Biochemist: The target is a VOC domain-containing protein from Micromonosporaceae.

Target sequence: MLRKIDCVMVRVADLAAASEFYGRVFGLRPLWQDETSVGMGMPETDAEIVLHTLDLPAERSVYYLVDDVPGAVLTAEAAGCVVAEGPFDIAIGKCAVLRDPFGNTVGLLDMSKGPRTAGPS

Starting binder: SKAELQELKDVKEAQKAIEKTLKEGKKKGLSYEQIKETFEKDMAKKGIPMTERIKDLFNLMYFYFFNGNQ

Predicted starting complex, target first:
């Protein structure tokens, strides 16, 4: 089901200060930015650290690429996960947030809306 | 239960409103705070409570709507 880590969202109070610190101290490279978020990269993975100021409850959230979010949600619910958010539409596909039976948040996304090629593995 | 059914209806209505507000906000070049305020006013007008679930849904949909354009 889970193909790769797409990103880790990290909630911060000061986007500019945190972006500067993560670049200087941890050597992360800024890839893109908007008002609420900075996507930061590392040399050995295409997964991003996304620093953000959005009012989300988790300090850190992991998002995984799957082939089909609605199908993954049905399978996960049958196995004891609870749907916290979605499925909802995003630019490239669908997104959902699950809660597993152990109290962890599991983010899911797919690429169901664009020209599909084999995703990174 | 009746309360769970109402929550699901509220969430579905909120999701539609978020999609519309994000698309219009992008066309108008609105800021995050302007889009958020527009959505909050729309929910208030519709009598839909701004629960933590709906707030989180807005922020996630906002993030992924604009993230793909950077």
């Amino acid at each position: 089901m889970l193909r790769k880590i797409d990103c880790v969202m990290v909630r911060v109070a000061d986007l500019a200060a945190a972006s500067e610190f993560y670049g200087r101290v941890f050597g992360l490279r800024p890839l893109w930015q908007d008002e609420t978020s900075v996507g930061m990269g590392m040399p050995e993975t295409d997964a991003e650290i996304v620093l953000h100021t959005l009012d989300l409850p988790a300090e850190r959230s992991v998002y995984y690429l799957v082939d089909d979010v609605p199908g993954a949600v049905l399978t996960a619910e049958a196995a004891g996960c609870v749907v916290a958010e979605g499925p909802f539409d995003i630019a490239i596909g669908k997104c959902a947030v699950l809660r597993d039976p152990f109290g962890n948040t599991v983010g899911l996304l797919d690429m169901s809306k664009g020209p599909r090629t084999a995703g990174p593995s | 239960s009746k309360a769970e059914l109402q929550e699901l209806k509220d969430v579905k209505e909120a999701q539609k409103a978020i999609e519309k507000t994000l698309k219009e906000g992008k066309k108008k070049g609105l800021s995050y705070e302007q889009i958020k305020e527009t959505f909050e006013k729309d929910m208030a007008k519709k009598g839909i409570p701004m629960t933590e679930r709906i707030k989180d849904l807005f922020n996630l949909m906002y993030f992924y709507f604009f993230n793909g354009n950077q």

Structural biologist: Every structure here, and every verdict on whether a change strengthens, weakens or preserves binding, is computed rather than measured.

Biochemist: Would Glu19Phe in the binder likely compromise its hold on the target?

Structural biologist: Yes, it likely would. Glu19, on the first helix, sits near the target's Asp89. Removing that like charge sounds helpful, but the variant cannot be placed reliably on the target. Perhaps a large, greasy ring suits this polar spot poorly.

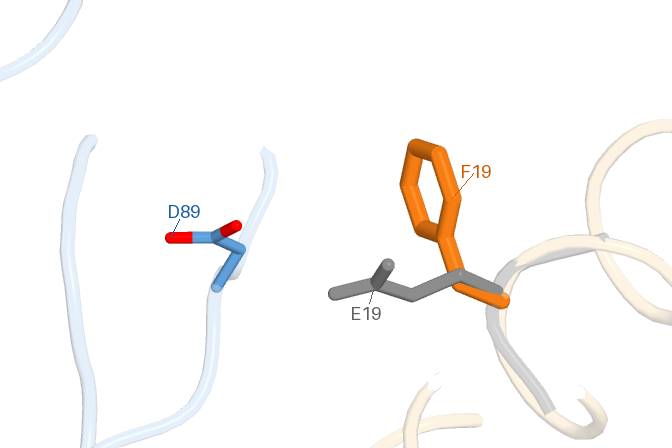
Glu19Phe, overlaid on the earlier pose near target Asp89, with the old side chain gray, the new one orange and target residues blue. In every panel, a dashed line is a polar contact in that particular model; the discussion ignores those that don't recur across predictions.

Biochemist: Gain, loss or no change from Gln15Met/Ser31Gly?

Structural biologist: A predicted loss. Gln15 only grazes the target's Pro87 and Phe88, and Ser31 its Glu35. The variant has no dependable pose, and such faint contacts don't explain why. The starting design remains the current lead.

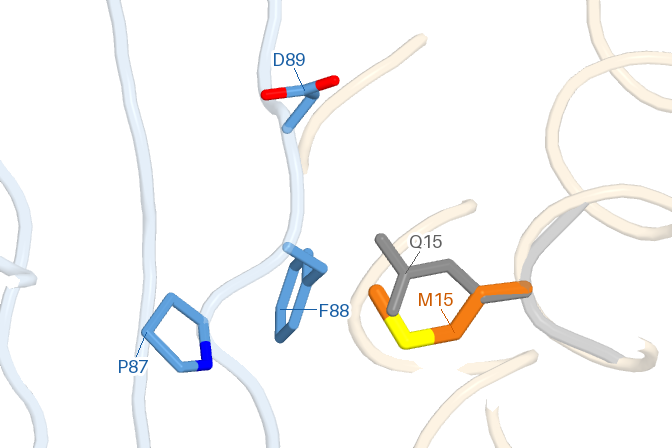
Gln15Met, overlaid on the earlier pose beside target Pro87, Phe88 and Asp89.

Biochemist: What happens to binding in the Lys55Arg/Asn67Arg variant?

Structural biologist: It likely goes up, and this becomes the current lead. Asn67, in the loop after the third helix, rests against the target's Trp32. Arginine keeps that contact, reaches target Cys7 and forms salt bridges with target Asp6 and Glu48. Meanwhile, position 55 loses its salt bridge to target Asp55. The new charge pairing plausibly outweighs that, though neither change is tried alone.

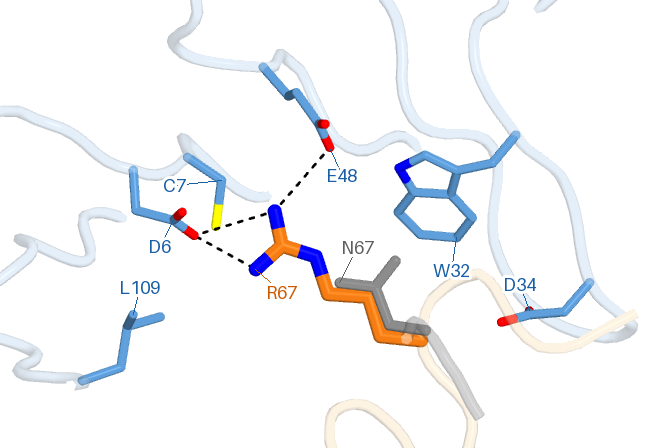
Asn67Arg among target Asp6, Cys7, Trp32 and Glu48.

Biochemist: Would Asn59Phe/Arg67Trp likely weaken the hold?

Structural biologist: Yes, severely, with no trustworthy pose predicted. Asn59, on the third helix, lies against the target's Leu54 and Leu56 and hydrogen-bonds to the backbone of its Asp55. Phenylalanine cannot make that bond, and tryptophan cannot replace Arg67's salt bridges. Either could be responsible.

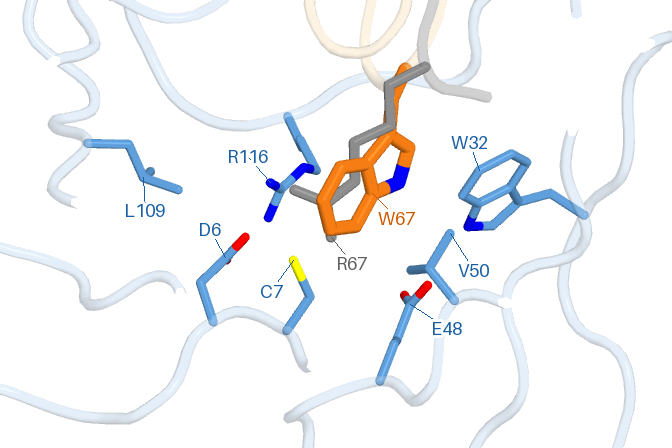
Arg67Trp near target Asp6, Trp32 and Glu48.

Biochemist: Gain, loss or no change from Lys26Tyr?

Structural biologist: No real change is predicted, so the current lead stays. Lys26, on the first helix, is near the target's Arg116. Tyrosine removes the like charge but finds no lasting partner, suggesting that the repulsion matters little.

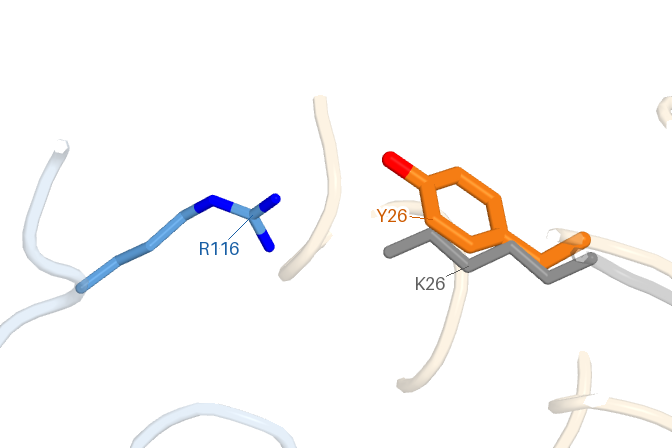
Lys26Tyr near target Arg116.

Biochemist: What happens to binding with Tyr62Thr?

Structural biologist: It likely stays put, and the change is not kept. Tyr62, on the third helix, leans on the target's Thr36. Threonine gives that up, while binder Asp56 picks up target Leu56. The ring seems dispensable.

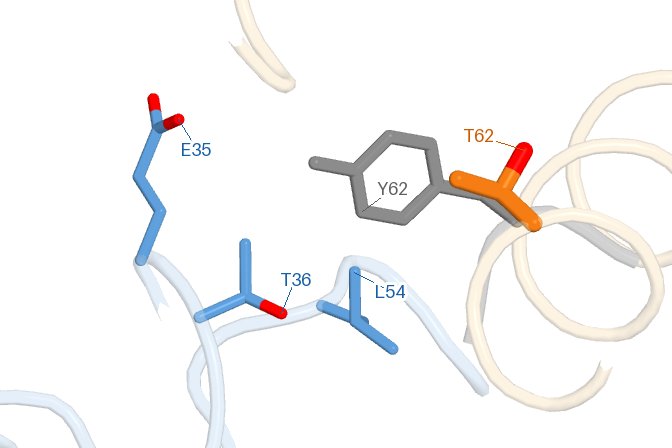
Tyr62Thr beside target Glu35, Thr36 and Leu54.

Biochemist: Would Asp56Tyr/Phe63His/Arg67Glu/Gly68Met likely compromise the hold?

Structural biologist: Yes, the predicted loss is large, and no reliable pose emerges. In the current lead, Asp56 touches the target's Pro57, Gly68 brushes its Trp32 and Asp34, and Phe63 nestles among its Met9, Trp32, Ser37, Val50 and Leu54. Histidine may be too polar for that mostly hydrophobic pocket, and Glu67 would face the acids that arginine pairs with. The blame can't be divided.

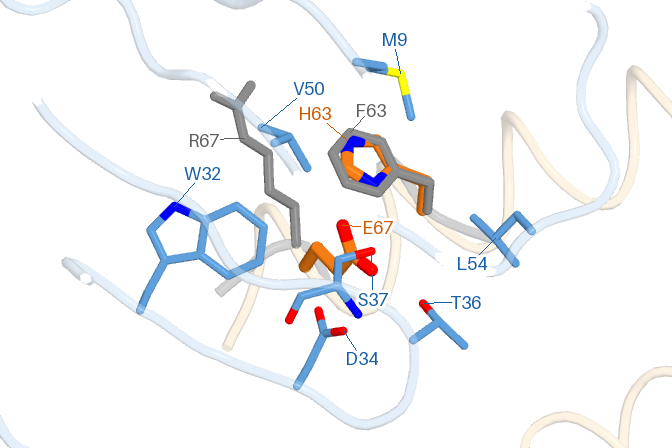
Phe63His and Arg67Glu, overlaid on the earlier pose, with target Met9, Trp32, Val50 and Leu54.

Biochemist: Gain, loss or no change from Tyr64Phe?

Structural biologist: A predicted gain, giving a new current lead. Both rings, on the third helix, fit against the target's Tyr63, Ile90, Cys95 and Leu109. With the same neighbours, the difference is presumably the hydroxyl, which is costly to bury in hydrophobic surroundings without a partner.

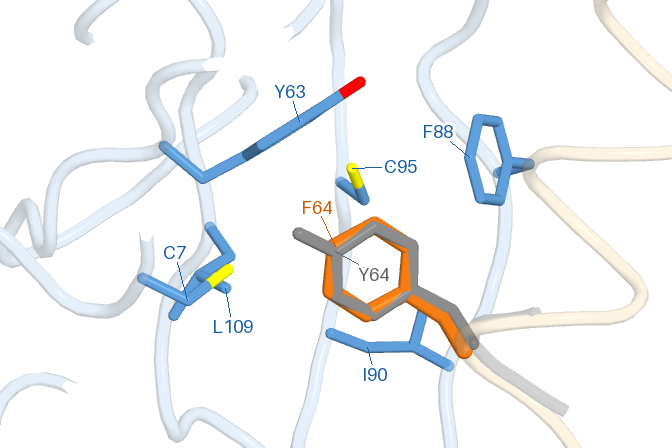
Tyr64Phe among target Tyr63, Ile90, Cys95 and Leu109.

Biochemist: What happens to binding with Tyr32Arg/Phe66Lys/Arg67His/Asn69Thr?

Structural biologist: It likely drops sharply. Binder Tyr32, on the second helix, has a backbone hydrogen bond to the target's Glu35 and touches Glu35, Thr36 and Leu54 there; arginine retains only Leu54. His67 still meets target Trp32 but loses the salt bridges. Positions 66 and 69 have little contact to lose, so I suspect the other two changes. A new backbone bond from binder Phe64 to target Ala91 doesn't compensate.

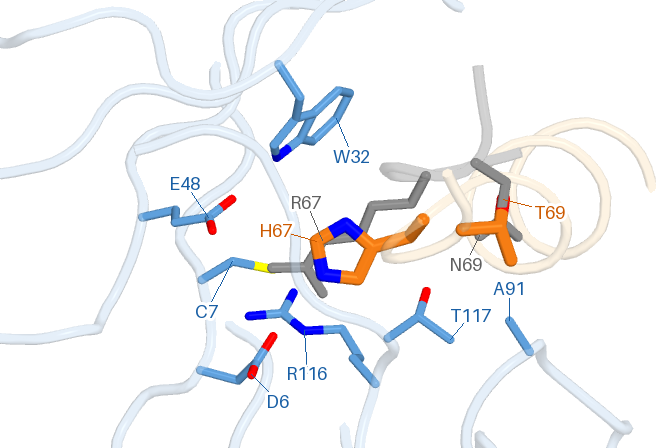
Arg67His and Asn69Thr with target Asp6, Trp32, Glu48, Ala91 and Arg116.

Biochemist: Would Asp56Arg/Asn59Trp/Leu60Val/Phe66Gly likely loosen the hold?

Structural biologist: Yes, probably by a lot. All lie on the third helix. Position 56 trades a salt bridge with the target's Arg60 for one with its Glu59, but approaches its positive Arg99. Trp59 loses the bond to target Asp55's backbone and the contact with Leu54. Val60 keeps target Tyr63 and Phe88 and adds Val97, while Gly66 hardly meets the target. Valine and glycine may also destabilize the helix, but no single cause is isolated.

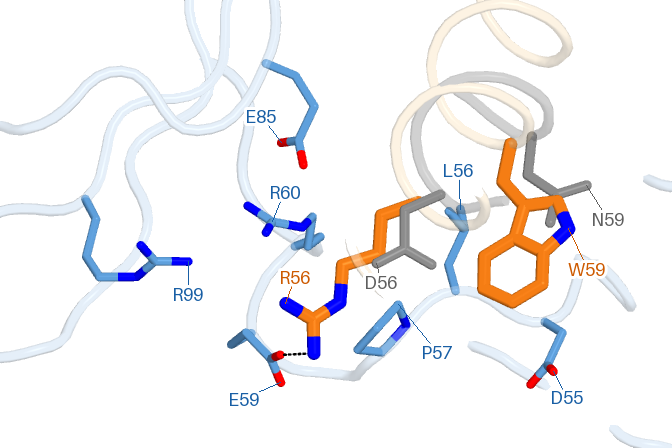
Asp56Arg and Asn59Trp near target Asp55, Glu59, Arg60 and Arg99.

Biochemist: Gain, loss or no change from Glu19Asp?

Structural biologist: Essentially no change in predicted binding, so the current lead stands. The shorter side chain still puts a negative charge near the target's Asp89.

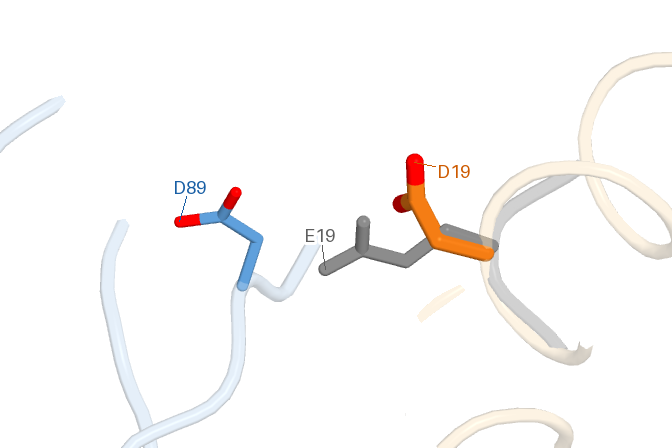
Glu19Asp near target Asp89.

Biochemist: What happens to binding with Glu19Asp/Ser31Arg/Glu33Lys/Asp56Gln?

Structural biologist: It likely rises, and all four changes enter the current lead. Asp56 pairs with the target's Arg60 but sits near its Glu85. Neutral glutamine drops both interactions, hydrogen-bonds to target Asp55 and lies along Asp55, Leu56 and Pro57. Binder Arg53 now forms a salt bridge with Glu85, and binder Phe64 adds target Cys7 and Met9.

Arg31 settles against target Glu35 as binder Tyr32 loosens its contact there, and Lys33 finds no steady partner. Making the binder less negative may suit this acidic surface. Glu19Asp does little alone, but the others can't be separated.

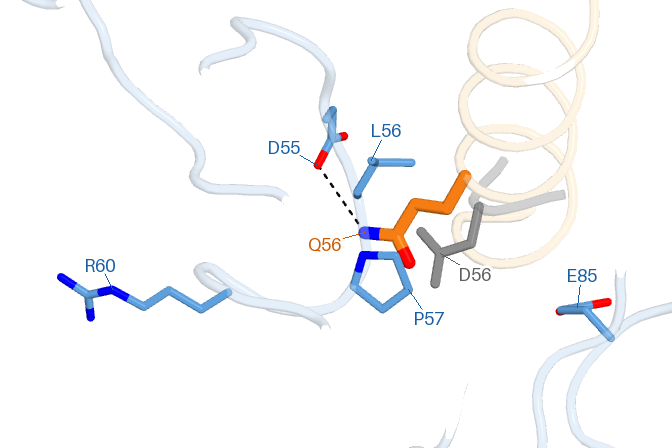
Asp56Gln with target Asp55, Leu56, Pro57, Arg60 and Glu85.

Biochemist: Would Met61His/Phe65Leu likely compromise the hold?

Structural biologist: Yes, it probably weakens. On the third helix, His61 touches the target's Phe88 as methionine does, and Leu65 reaches its Ile90, where Phe65 only skims Ala91. But binder Gln15 loses both Phe88 and a hydrogen bond to target Pro87's backbone, and binder Arg53 loses its bond to target Ala84's backbone. Those losses may outweigh the added contact.

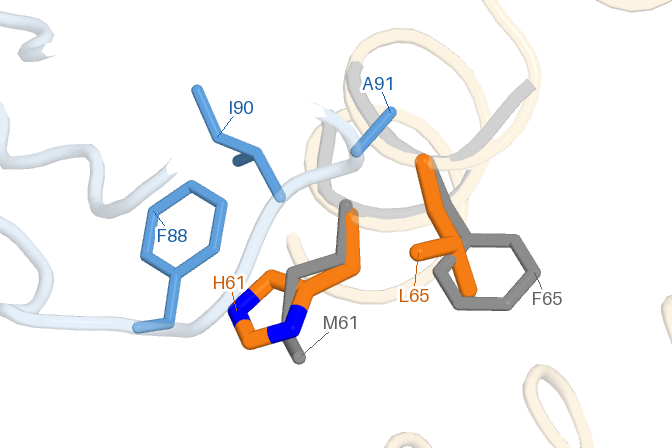
Met61His and Phe65Leu beside target Phe88, Ile90 and Ala91.

Biochemist: Gain, loss or no change from Met61Trp?

Structural biologist: A predicted loss. Tryptophan also touches the target's Phe88, but binder Gln15 and Leu57 both lose that ring, and Gln15's bond to target Pro87 goes again. Flexible methionine may leave its neighbours room in a way that neither rigid ring does.

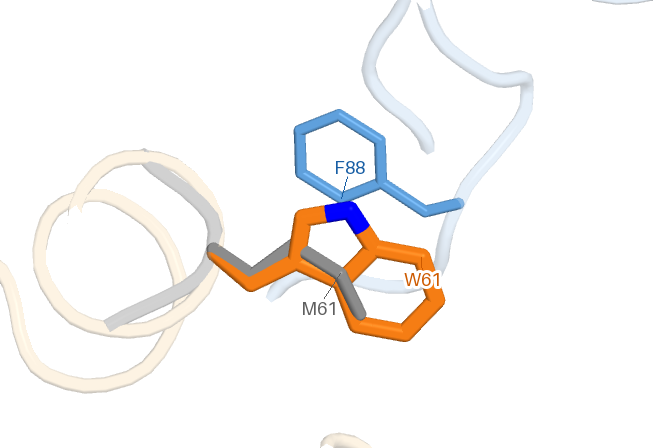
Met61Trp against target Phe88.

Biochemist: What happens to binding with Asp19Glu?

Structural biologist: It likely stays about level, so Asp19 remains. Glutamate reaches the backbone of the target's Asp89 for a hydrogen bond, still near that residue's charge, while binder Gln56 loses its grip on target Asp55. Either acid seems to serve.

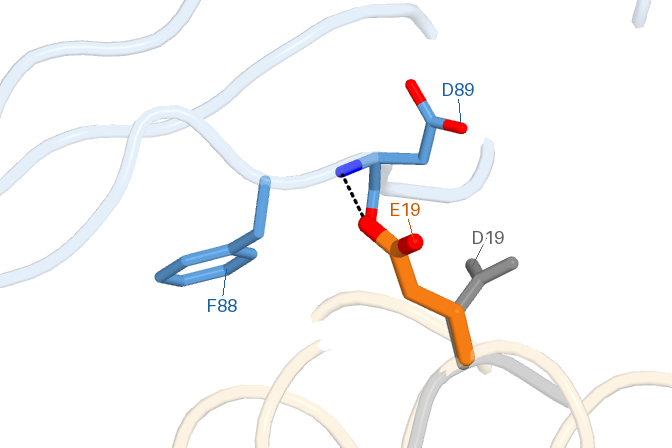
Asp19Glu near target Phe88 and Asp89.

Biochemist: Would Phe63Tyr likely compromise the hold?

Structural biologist: Yes, the prediction is weaker binding. Tyrosine occupies the same pocket of target Met9, Trp32, Ser37, Val50 and Leu54, while binder Phe64 loses target Cys7. As at position 64, a hydroxyl seems unwelcome among hydrophobic side chains.

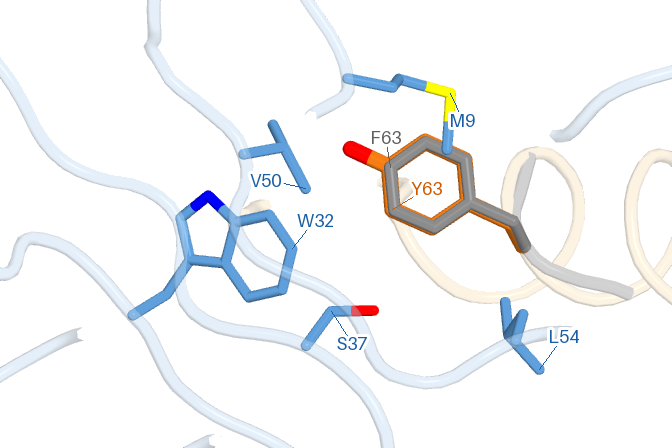
Phe63Tyr among target Met9, Trp32, Ser37, Val50 and Leu54.

Biochemist: Which design comes out best overall?

Structural biologist: The current lead, carrying Glu19Asp/Ser31Arg/Glu33Lys/Lys55Arg/Asp56Gln/Tyr64Phe/Asn67Arg. It is predicted to bind far better than the start, with a confidently modelled interface.

Final binder: SKAELQELKDVKEAQKAIDKTLKEGKKKGLRYKQIKETFEKDMAKKGIPMTERIRQLFNLMYFFFFRGNQ

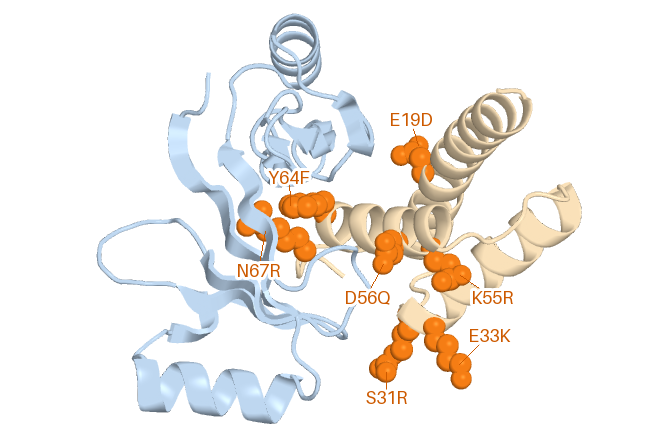
The final complex, with the target pale blue, the binder pale orange and side chains that differ from the start as orange spheres.

Biochemist: So what does this target want from a binder?

Structural biologist: The predictions favor a hydrophobic core on the binder's third helix. Phe63 fills the pocket by target Met9, Trp32 and Val50, and Phe64 the one by target Tyr63, Ile90 and Leu109; single changes support phenylalanine over tyrosine at both. Binder Leu57, Leu60 and Met61 gather around target Phe88, joined by Gln15.

Around that core they favor matched polar groups, though the evidence comes from combined changes: Arg67 for target Asp6 and Glu48, Gln56 and Asn59 for hydrogen bonds to target Asp55, and Tyr32 against the target's Glu35 and Thr36. Binder Arg53, never varied, pairs with target Glu85. Positions 26 and 62 look tolerant, and 19 accepts either acid.

They argue against hydroxyls on the core rings, phenylalanine at 19 and tryptophan at 61, and, less certainly, against histidine at 61, aromatics at 59 or giving up the arginine at 67.